Substitutions in a minibinder against a Bacillaceae TetR family protein

The target is a TetR family transcriptional regulator C-terminal domain-containing protein from Bacillaceae.

Target sequence: MALNQQQLYPPFIAIFQFISEHAHALRAILGDQGDPSFAKKIKRVFGEVLLERLISLHPAAKDEAFRMYMHAFLTSAILGVITEWLENCEEQTAEEMAKIHFKILNFISQLRTFIQ

Starting binder sequence: MKEELKKKLKKFFEKSGFEEYFEYVFGNKKDSEKEAEKIIETIVKIIEELDEDLSEFEKLVLGIFALWEVLVLLILFLN

Modelled complex:
């Protein structure tokens, strides 16, 4: 019961507010004119956090190949959300982005139930 | 230097609703605070060990995006 609770929006709102507050700097780092190696740094940080925290939390995370491709999947999804929003000149507010992000995650969570 | 980043990430965690979500997921305040401290320390350690010439802003971005990944993983795998 993760994504239909309004009290769970605040951390996503705060993340998108951070992105919006720093949008020009983030465009410089992540955009077409940016440093391609920063995306690799994001991937490195994400991979090590995943490995150290999730092995203890979920049995599927003990599969090394699963961890590797889940890391790549999530990193790409997060970067895709950021870059798309920045390329659309932040048309949505941070709150609207948090709601959209929740909607996507809730859809994915329903697929998990359907597939299993 | 790593104390500065840790302080900034802890402040973000406390002011952003992350702390409240961790209490929900882990069931009580003591366990949630323990897990939050471990995660933030892990993120800071990884960022400082990148052996890269990173600005303080770049480190903060990496830290907040790492918290974003943790939040997504908790939602998808623990609920």
């Amino acid at each position: 019961m993760a994504l239909n609770q309004q009290q769970l929006y605040p951390p996503f709102i705060a993340i998108f507010q951070f992105i919006s507050e720093h949008a020009h700097a983030l465009r410089a780092i992540l955009g077409d004119q940016g440093d391609p190696s920063f995306a690799k740094k994001i991937k490195r940080v994400f991979g090590e956090v995943l490995l150290e925290r999730l092995i203890s939390l979920h049995p599927a995370a003990k599969d090394e190949a699963f961890r590797m491709y889940m890391h790549a999947f999530l990193t790409s999804a997060i970067l895709g959300v950021i870059t798309e929003w920045l390329e659309n000149c932040e048309e949505q507010t941070a709150e609207e982005m948090a709601k959209i992000h929740f909607k996507i995650l809730n859809f994915i969570s329903q697929l998990r139930t359907f597939i299993q | 230097m790593k104390e500065e980043l840790k302080k900034k990430l802890k402040k973000f965690f406390e002011k952003s609703g992350f702390e409240e979500y961790f209490e929900y997921v882990f069931g009580n305040k003591k366990d949630s605070e323990k897990e939050a401290e471990k995660i933030i320390e892990t993120i800071v350690k990884i960022i400082e060990e990148l052996d890269e010439d990173l600005s303080e802003f770049e480190k903060l971005v990496l830290g907040i995006f790492a918290l974003w990944e943790v939040l997504v993983l908790l939602i998808l795998f623990l609920n």

All structures and binding effects described here are computed, and none has been measured.

The first variant changes binder S to E at position 16, L to I at 60 and F to Y at 65. The serine grazes target P10, P11 and A14, the leucine meets target F18, and the phenylalanine sits among target I19, I42, F46 and I82. The predicted verdict is a greatly impaired binder. No reliable bound arrangement emerges, so contacts cannot explain the loss, although adding polar groups against nonpolar surfaces may contribute.

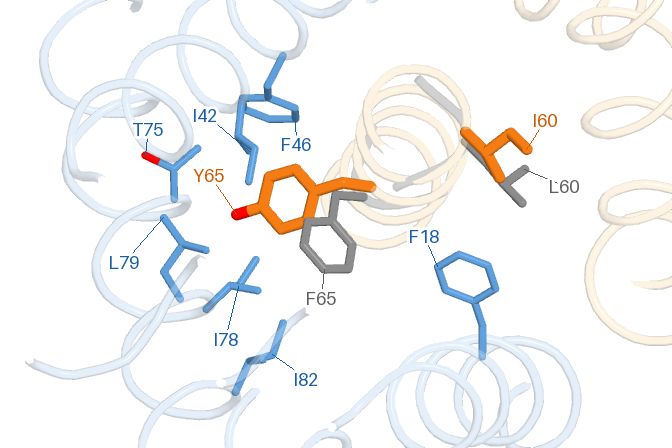
F to Y at 65 and L to I at 60 near target F18, I42, F46 and I82, with old side chains gray, new ones orange and target residues blue. Here and below, any dashes link polar atoms that lie close in one sampled model; a bond that most other predictions lack is treated as absent in the text.

Again from the starting design, Y becomes F at position 21, L becomes Y at 74 and I becomes L at 75. Position 21 touches target L8, 74 has no stable contact, and 75 touches target L3 and F12. Predicted affinity stays about as it is. The new side chains add target P11, L57 and F102, respectively, without evident benefit, and the baseline stands.

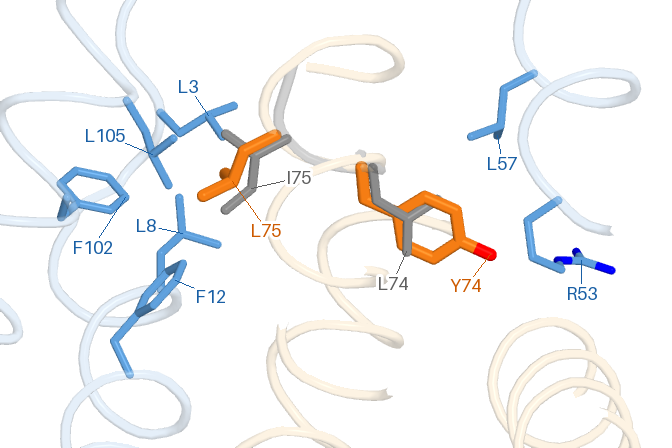
I to L at 75 and L to Y at 74, with target L3, F12, L57 and F102.

The next variant has T to E at position 42, W to F at 68 and I to L at 75. The threonine has no lasting partner, and the isoleucine touches target L3 and F12. The tryptophan lies in a pocket including target F12, I15, F16, I19, I78 and I82, and hydrogen-bonds to target H101. With these in place, the binder is predicted to roughly match the baseline, which is retained. Binder F68 keeps most of the pocket contacts without the hydrogen bond, suggesting that bond is dispensable. Binder E42 pairs with target R53 but approaches the like-charged target E52, effects that may cancel.

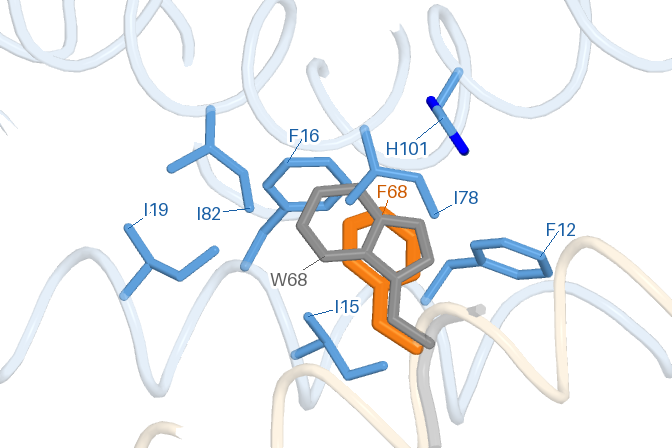
W to F at 68, with target F12, I15, F16, I78 and H101.

W to F at position 68 is now combined with F to M at 18 and V to T at 72. Beside the tryptophan's pocket, position 18 touches target P11 and I15, and 72 touches target L105. Put simply, the binder is predicted to hold the target more tightly, and all three substitutions enter the baseline. Binder M18 keeps both partners, while binder T72 adds a hydrogen bond to target H101. Threonine is close to valine in shape and plausibly takes over the tryptophan's polar role, though no substitution is isolated.

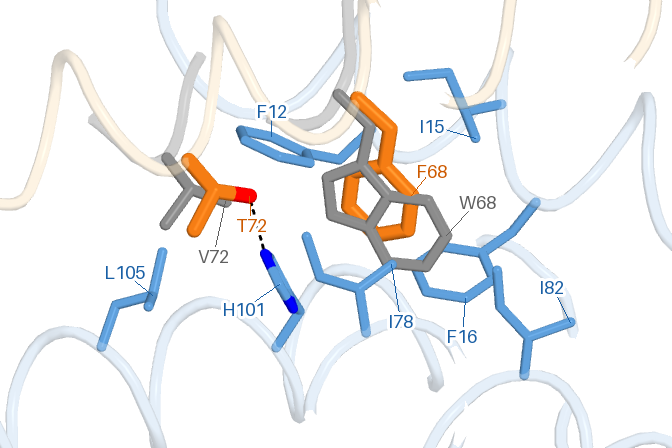
W to F at 68 and V to T at 72, with target F12, I78, H101 and L105.

On this baseline, S becomes L at position 16, M becomes A at 18 and T becomes L at 72. The serine skirts target P11, the methionine touches target P11 and I15, and the threonine bonds to target H101. The modelled result is a severely impaired binder. Binder L16 settles on target P11, but binder A18 loses its contacts, and binder L72 shifts to target F12 and I78 without the hydrogen bond. Lost packing and lost polar pairing could both matter.

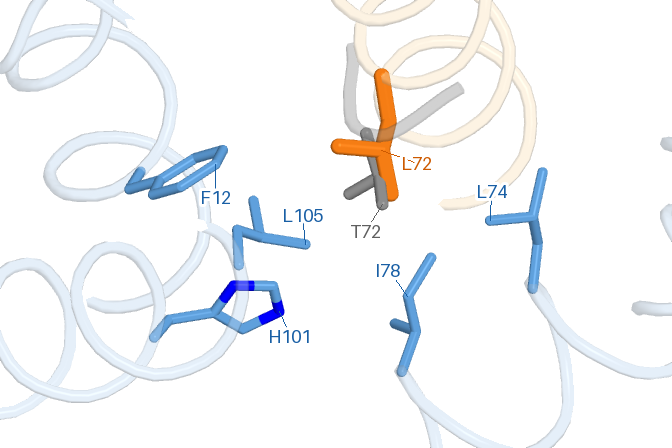
T to L at 72, with target F12, I78, H101 and L105.

Another variant carries Y to L at position 21, E to M at 35 and F to R at 57. The tyrosine covers target L8, P11 and F12, the glutamate forms a salt bridge with target R53, and the phenylalanine meets target H22, A25 and I29. The set weakens predicted affinity. Binder L21 reaches only target Q7 and L8, the salt bridge disappears, and binder R57 retains only target A25. The broad aromatic rings probably cover these patches better than their replacements.

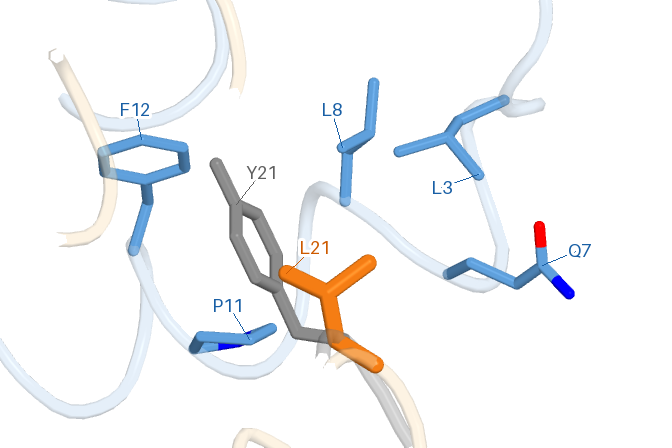
Y to L at 21, with target Q7, L8, P11 and F12.

Next come E to Q at position 35, E to Y at 69 and T to K at 72. Position 35 pairs with target R53, 69 touches target F46 and I78 and hydrogen-bonds to target T75, and 72 bonds to target H101. So substituted, the binder is expected to perform much like the baseline, which stays. Binder Q35 loses the salt bridge. Binder Y69 adds target L50 and L74 and bonds to target H71, while binder K72 preserves the bond to target H101. Both sites thus seem to accept larger residues that still offer a polar group.

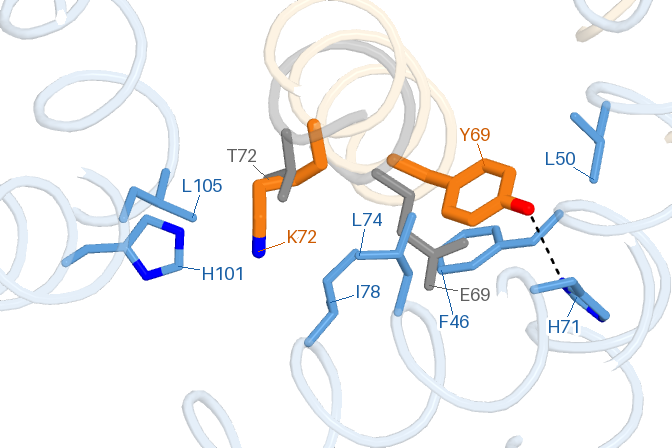
E to Y at 69 and T to K at 72, with target F46, H71, I78 and H101.

A further variant changes G to I at position 17, F to Y at 65 and T to M at 72. The loop glycine lightly contacts target P10 and P11, the phenylalanine nests among target I19, L30, I42, L79 and I82, and the threonine bonds to target H101. In short, the predicted grip is far looser. Binder Y65 leaves target I19 and L30 and bonds to the backbone of target T75, suggesting that its hydroxyl displaces the ring. Binder M72 cannot keep the histidine bond, and binder I17, though touching target P10, may strain the loop.

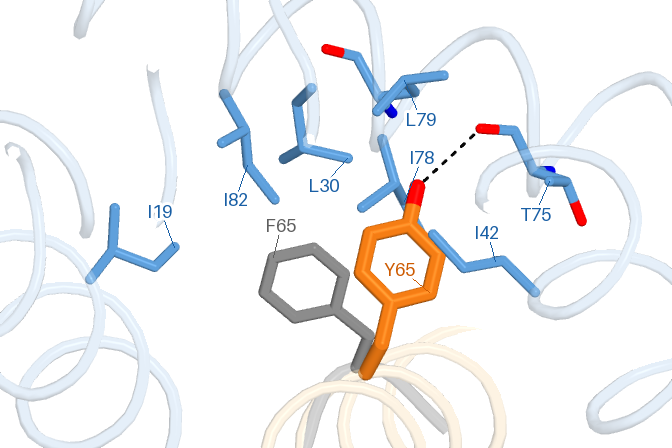
F to Y at 65, with target I19, L30, I42, T75 and I82.

The following substitutions are F to I at position 12, E to M at 52 and E to D at 69. Position 12 rests on target A14 and I15, 52 forms a salt bridge with target K41, and 69 contacts target F46, T75 and I78. The computed verdict is an impaired binder. Binder I12 and M52 both disengage, whereas binder D69 keeps its bond to target T75, so the first two are likelier causes.

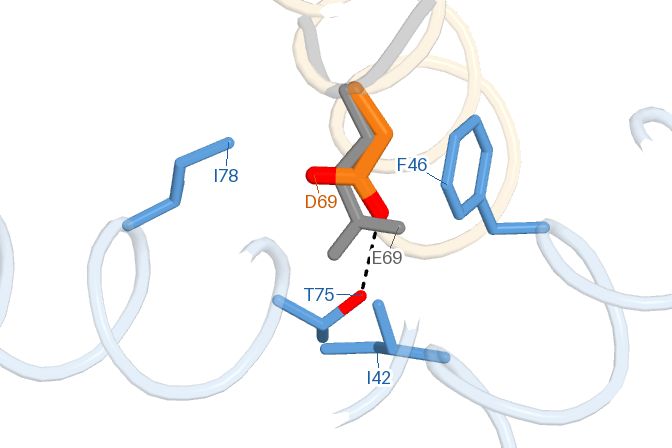
E to D at 69, with target F46, T75 and I78.

F to R at position 12 is then tested with E to S at 35 and T to S at 42. The phenylalanine lies against target A14 and I15, the glutamate pairs with target R53, and the threonine touches target V49 and bonds to target E52. Predicted affinity falls. Binder R12 moves to target F18, binder S35 loses its partner, and binder S42 keeps only the hydrogen bond. Since the salt bridge was lost earlier without net cost, reduced nonpolar packing is the more plausible explanation.

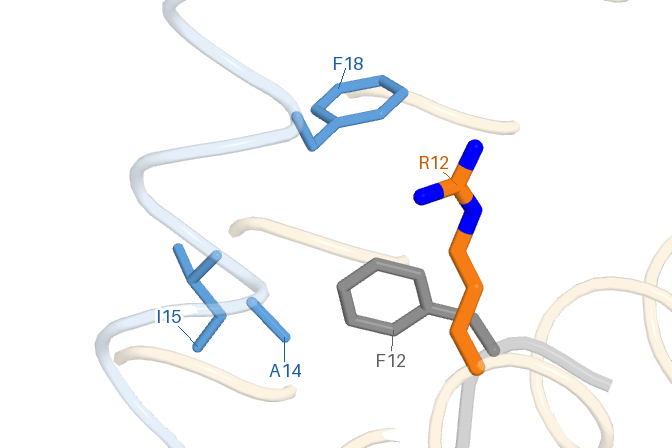
F to R at 12, with target A14, I15 and F18.

In the next variant, E becomes D at position 52, F becomes L at 57 and F becomes M at 65. These sites contact target K41, the patch around target A25, and the cavity around target I42, respectively. With these changes, the binder is predicted to underperform the baseline. Binder D52 keeps the charge but appears too short for the salt bridge. Binder L57 touches only target H22, and binder M65 loses target L30 and L79, consistent with both sites preferring phenylalanine's shape.

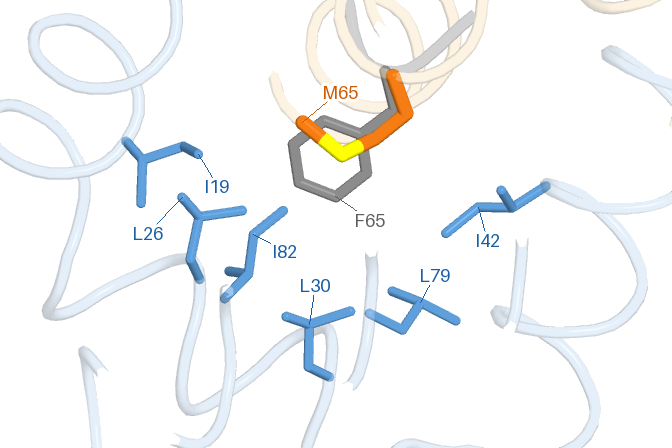
F to M at 65, with target I19, L30, I42, L79 and I82.

Another set comprises S to F at position 16, Y to L at 21 and F to I at 68. The serine borders target A14, the tyrosine spans target L8, P11 and F12, and the phenylalanine fills the pocket beside target H101. Simply stated, the modelled binder clings much less tightly. Binder I68 retains only target I15 and I78, probably underfilling the pocket, and binder L21 only target L8. Binder F16 takes over target A14 and I15 from binder F12, suggesting competition for space.

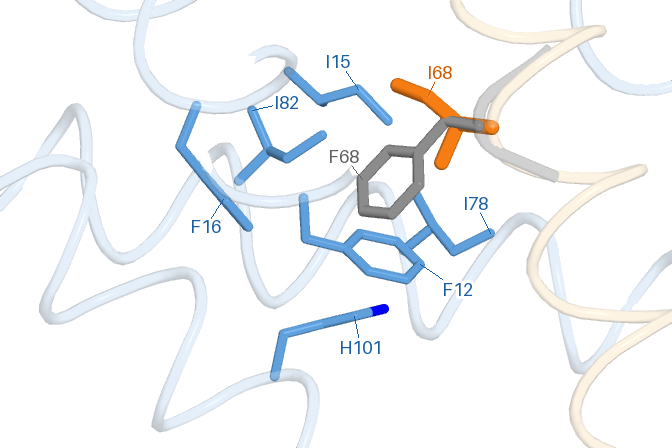
F to I at 68, with target F12, I15, F16, I78 and H101.

The next variant makes Y to F at position 21, L to M at 71 and L to F at 78. Positions 21 and 71 share target P11 and F12, with 21 also on target L8, while 78 just brushes target L57. The prediction is an improved binder, and all three are carried into the baseline. Binder F21 and M71 keep the same partners, binder F78 rests firmly on target L57, and binder K45 gains a salt bridge with target E52. Closer nonpolar fit may be responsible, but the credit cannot be divided.

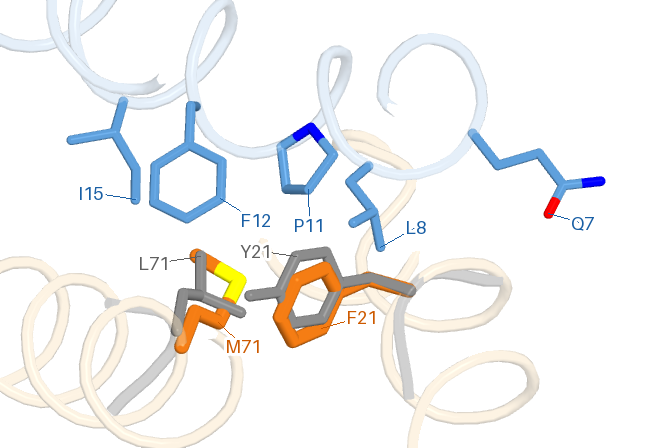
Y to F at 21 and L to M at 71, with target L8, P11 and F12.

From there, S becomes A at position 16, L becomes K at 60 and E becomes A at 69. The serine lies at the edge of target P11 and A14, the leucine touches target F18, and the glutamate bonds to target T75. The combination sharply weakens predicted affinity. Binder A16 has no stable contact, and binder A69 keeps only target F46. Binder K60 still meets target F18 but brings charge to a nonpolar surface, which may compound the lost hydrogen bond.

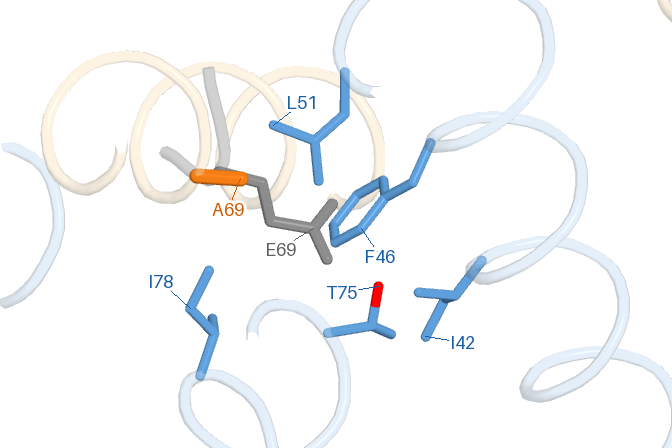
E to A at 69, with target F46, T75 and I78.

S to A at position 16 is also paired with K to E at 38 and L to Y at 74. The serine grazes target P11 and A14, the lysine lies against the like-charged target R53, and the leucine grazes target L57. Thus altered, the binder is predicted to trail the baseline. Binder A16 still only skims the target, binder E38 forms a salt bridge with target R53, and binder Y74 contacts target L57. These gains do not explain the decline, although the bridge from binder K45 to target E52 is lost.

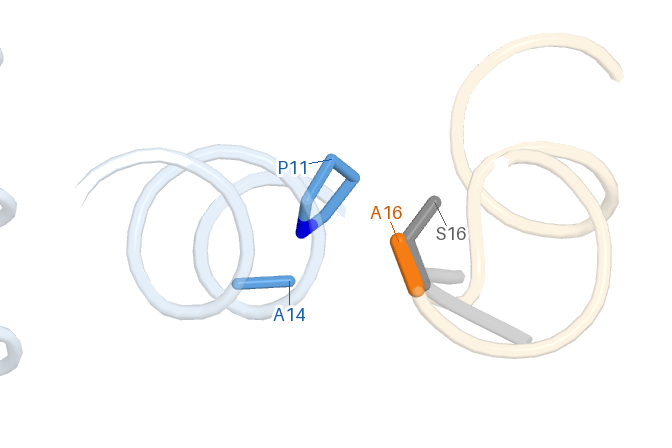
S to A at 16, with target P11 and A14.

A further variant has I to V at position 46, L to Y at 74 and I to L at 75. Position 46 touches target V45, E48 and V49, 74 brushes target L57, and 75 meets target F12, F102 and L105. Put plainly, the predicted hold is looser. Binder V46 loses target V49, while binder Y74 engages target L57 and binder L75 adds target L3. The latter pair was tolerated earlier, which points to the shorter valine, though the baseline has since changed.

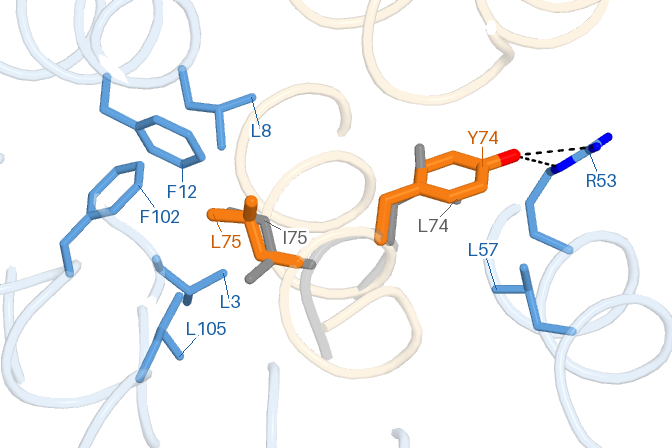
I to L at 75 and L to Y at 74, with target L3, F12, L57 and F102.

The best design overall carries F to M at position 18, Y to F at 21, W to F at 68, L to M at 71, V to T at 72 and L to F at 78. It is predicted to bind better than the starting design, with a confidently modelled interface.

Final binder sequence: MKEELKKKLKKFFEKSGMEEFFEYVFGNKKDSEKEAEKIIETIVKIIEELDEDLSEFEKLVLGIFALFEVMTLLILFFN

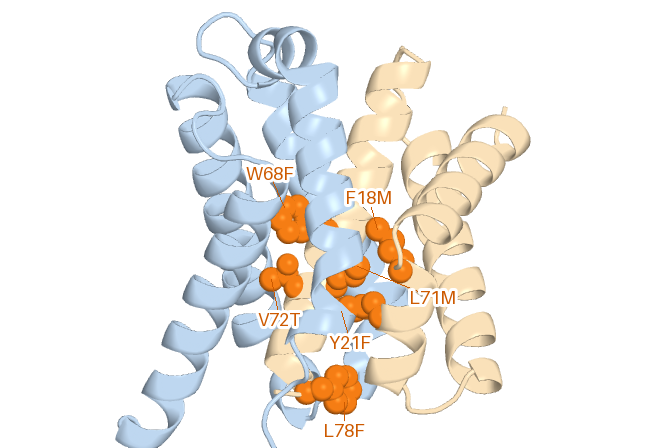
The final complex, with the target pale blue, the binder pale orange and side chains that differ from the start as orange spheres.

Because substitutions come in groups, preferences at single positions remain inferences. The predictions favor a largely nonpolar face on the binder's fourth helix, with phenylalanine at 57, 65 and 68 against the target surfaces around A25, I42 and I15, respectively. Leucine at 60, methionine at 71 and phenylalanine at 78 extend this face. Outside that helix, they favor aromatic rings at binder positions 12 and 21, methionine at 18 and isoleucine at 46.

The favored polar contacts are hydrogen bonds from binder T72 to target H101 and from binder E69 to target T75, and a salt bridge from binder E52 to target K41. The predictions argue against a hydroxyl at 65, smaller or charged replacements for the aromatic anchors, and large, purely nonpolar residues at 72. Serine at 16 is best retained, since every variant replacing it is predicted to bind less well.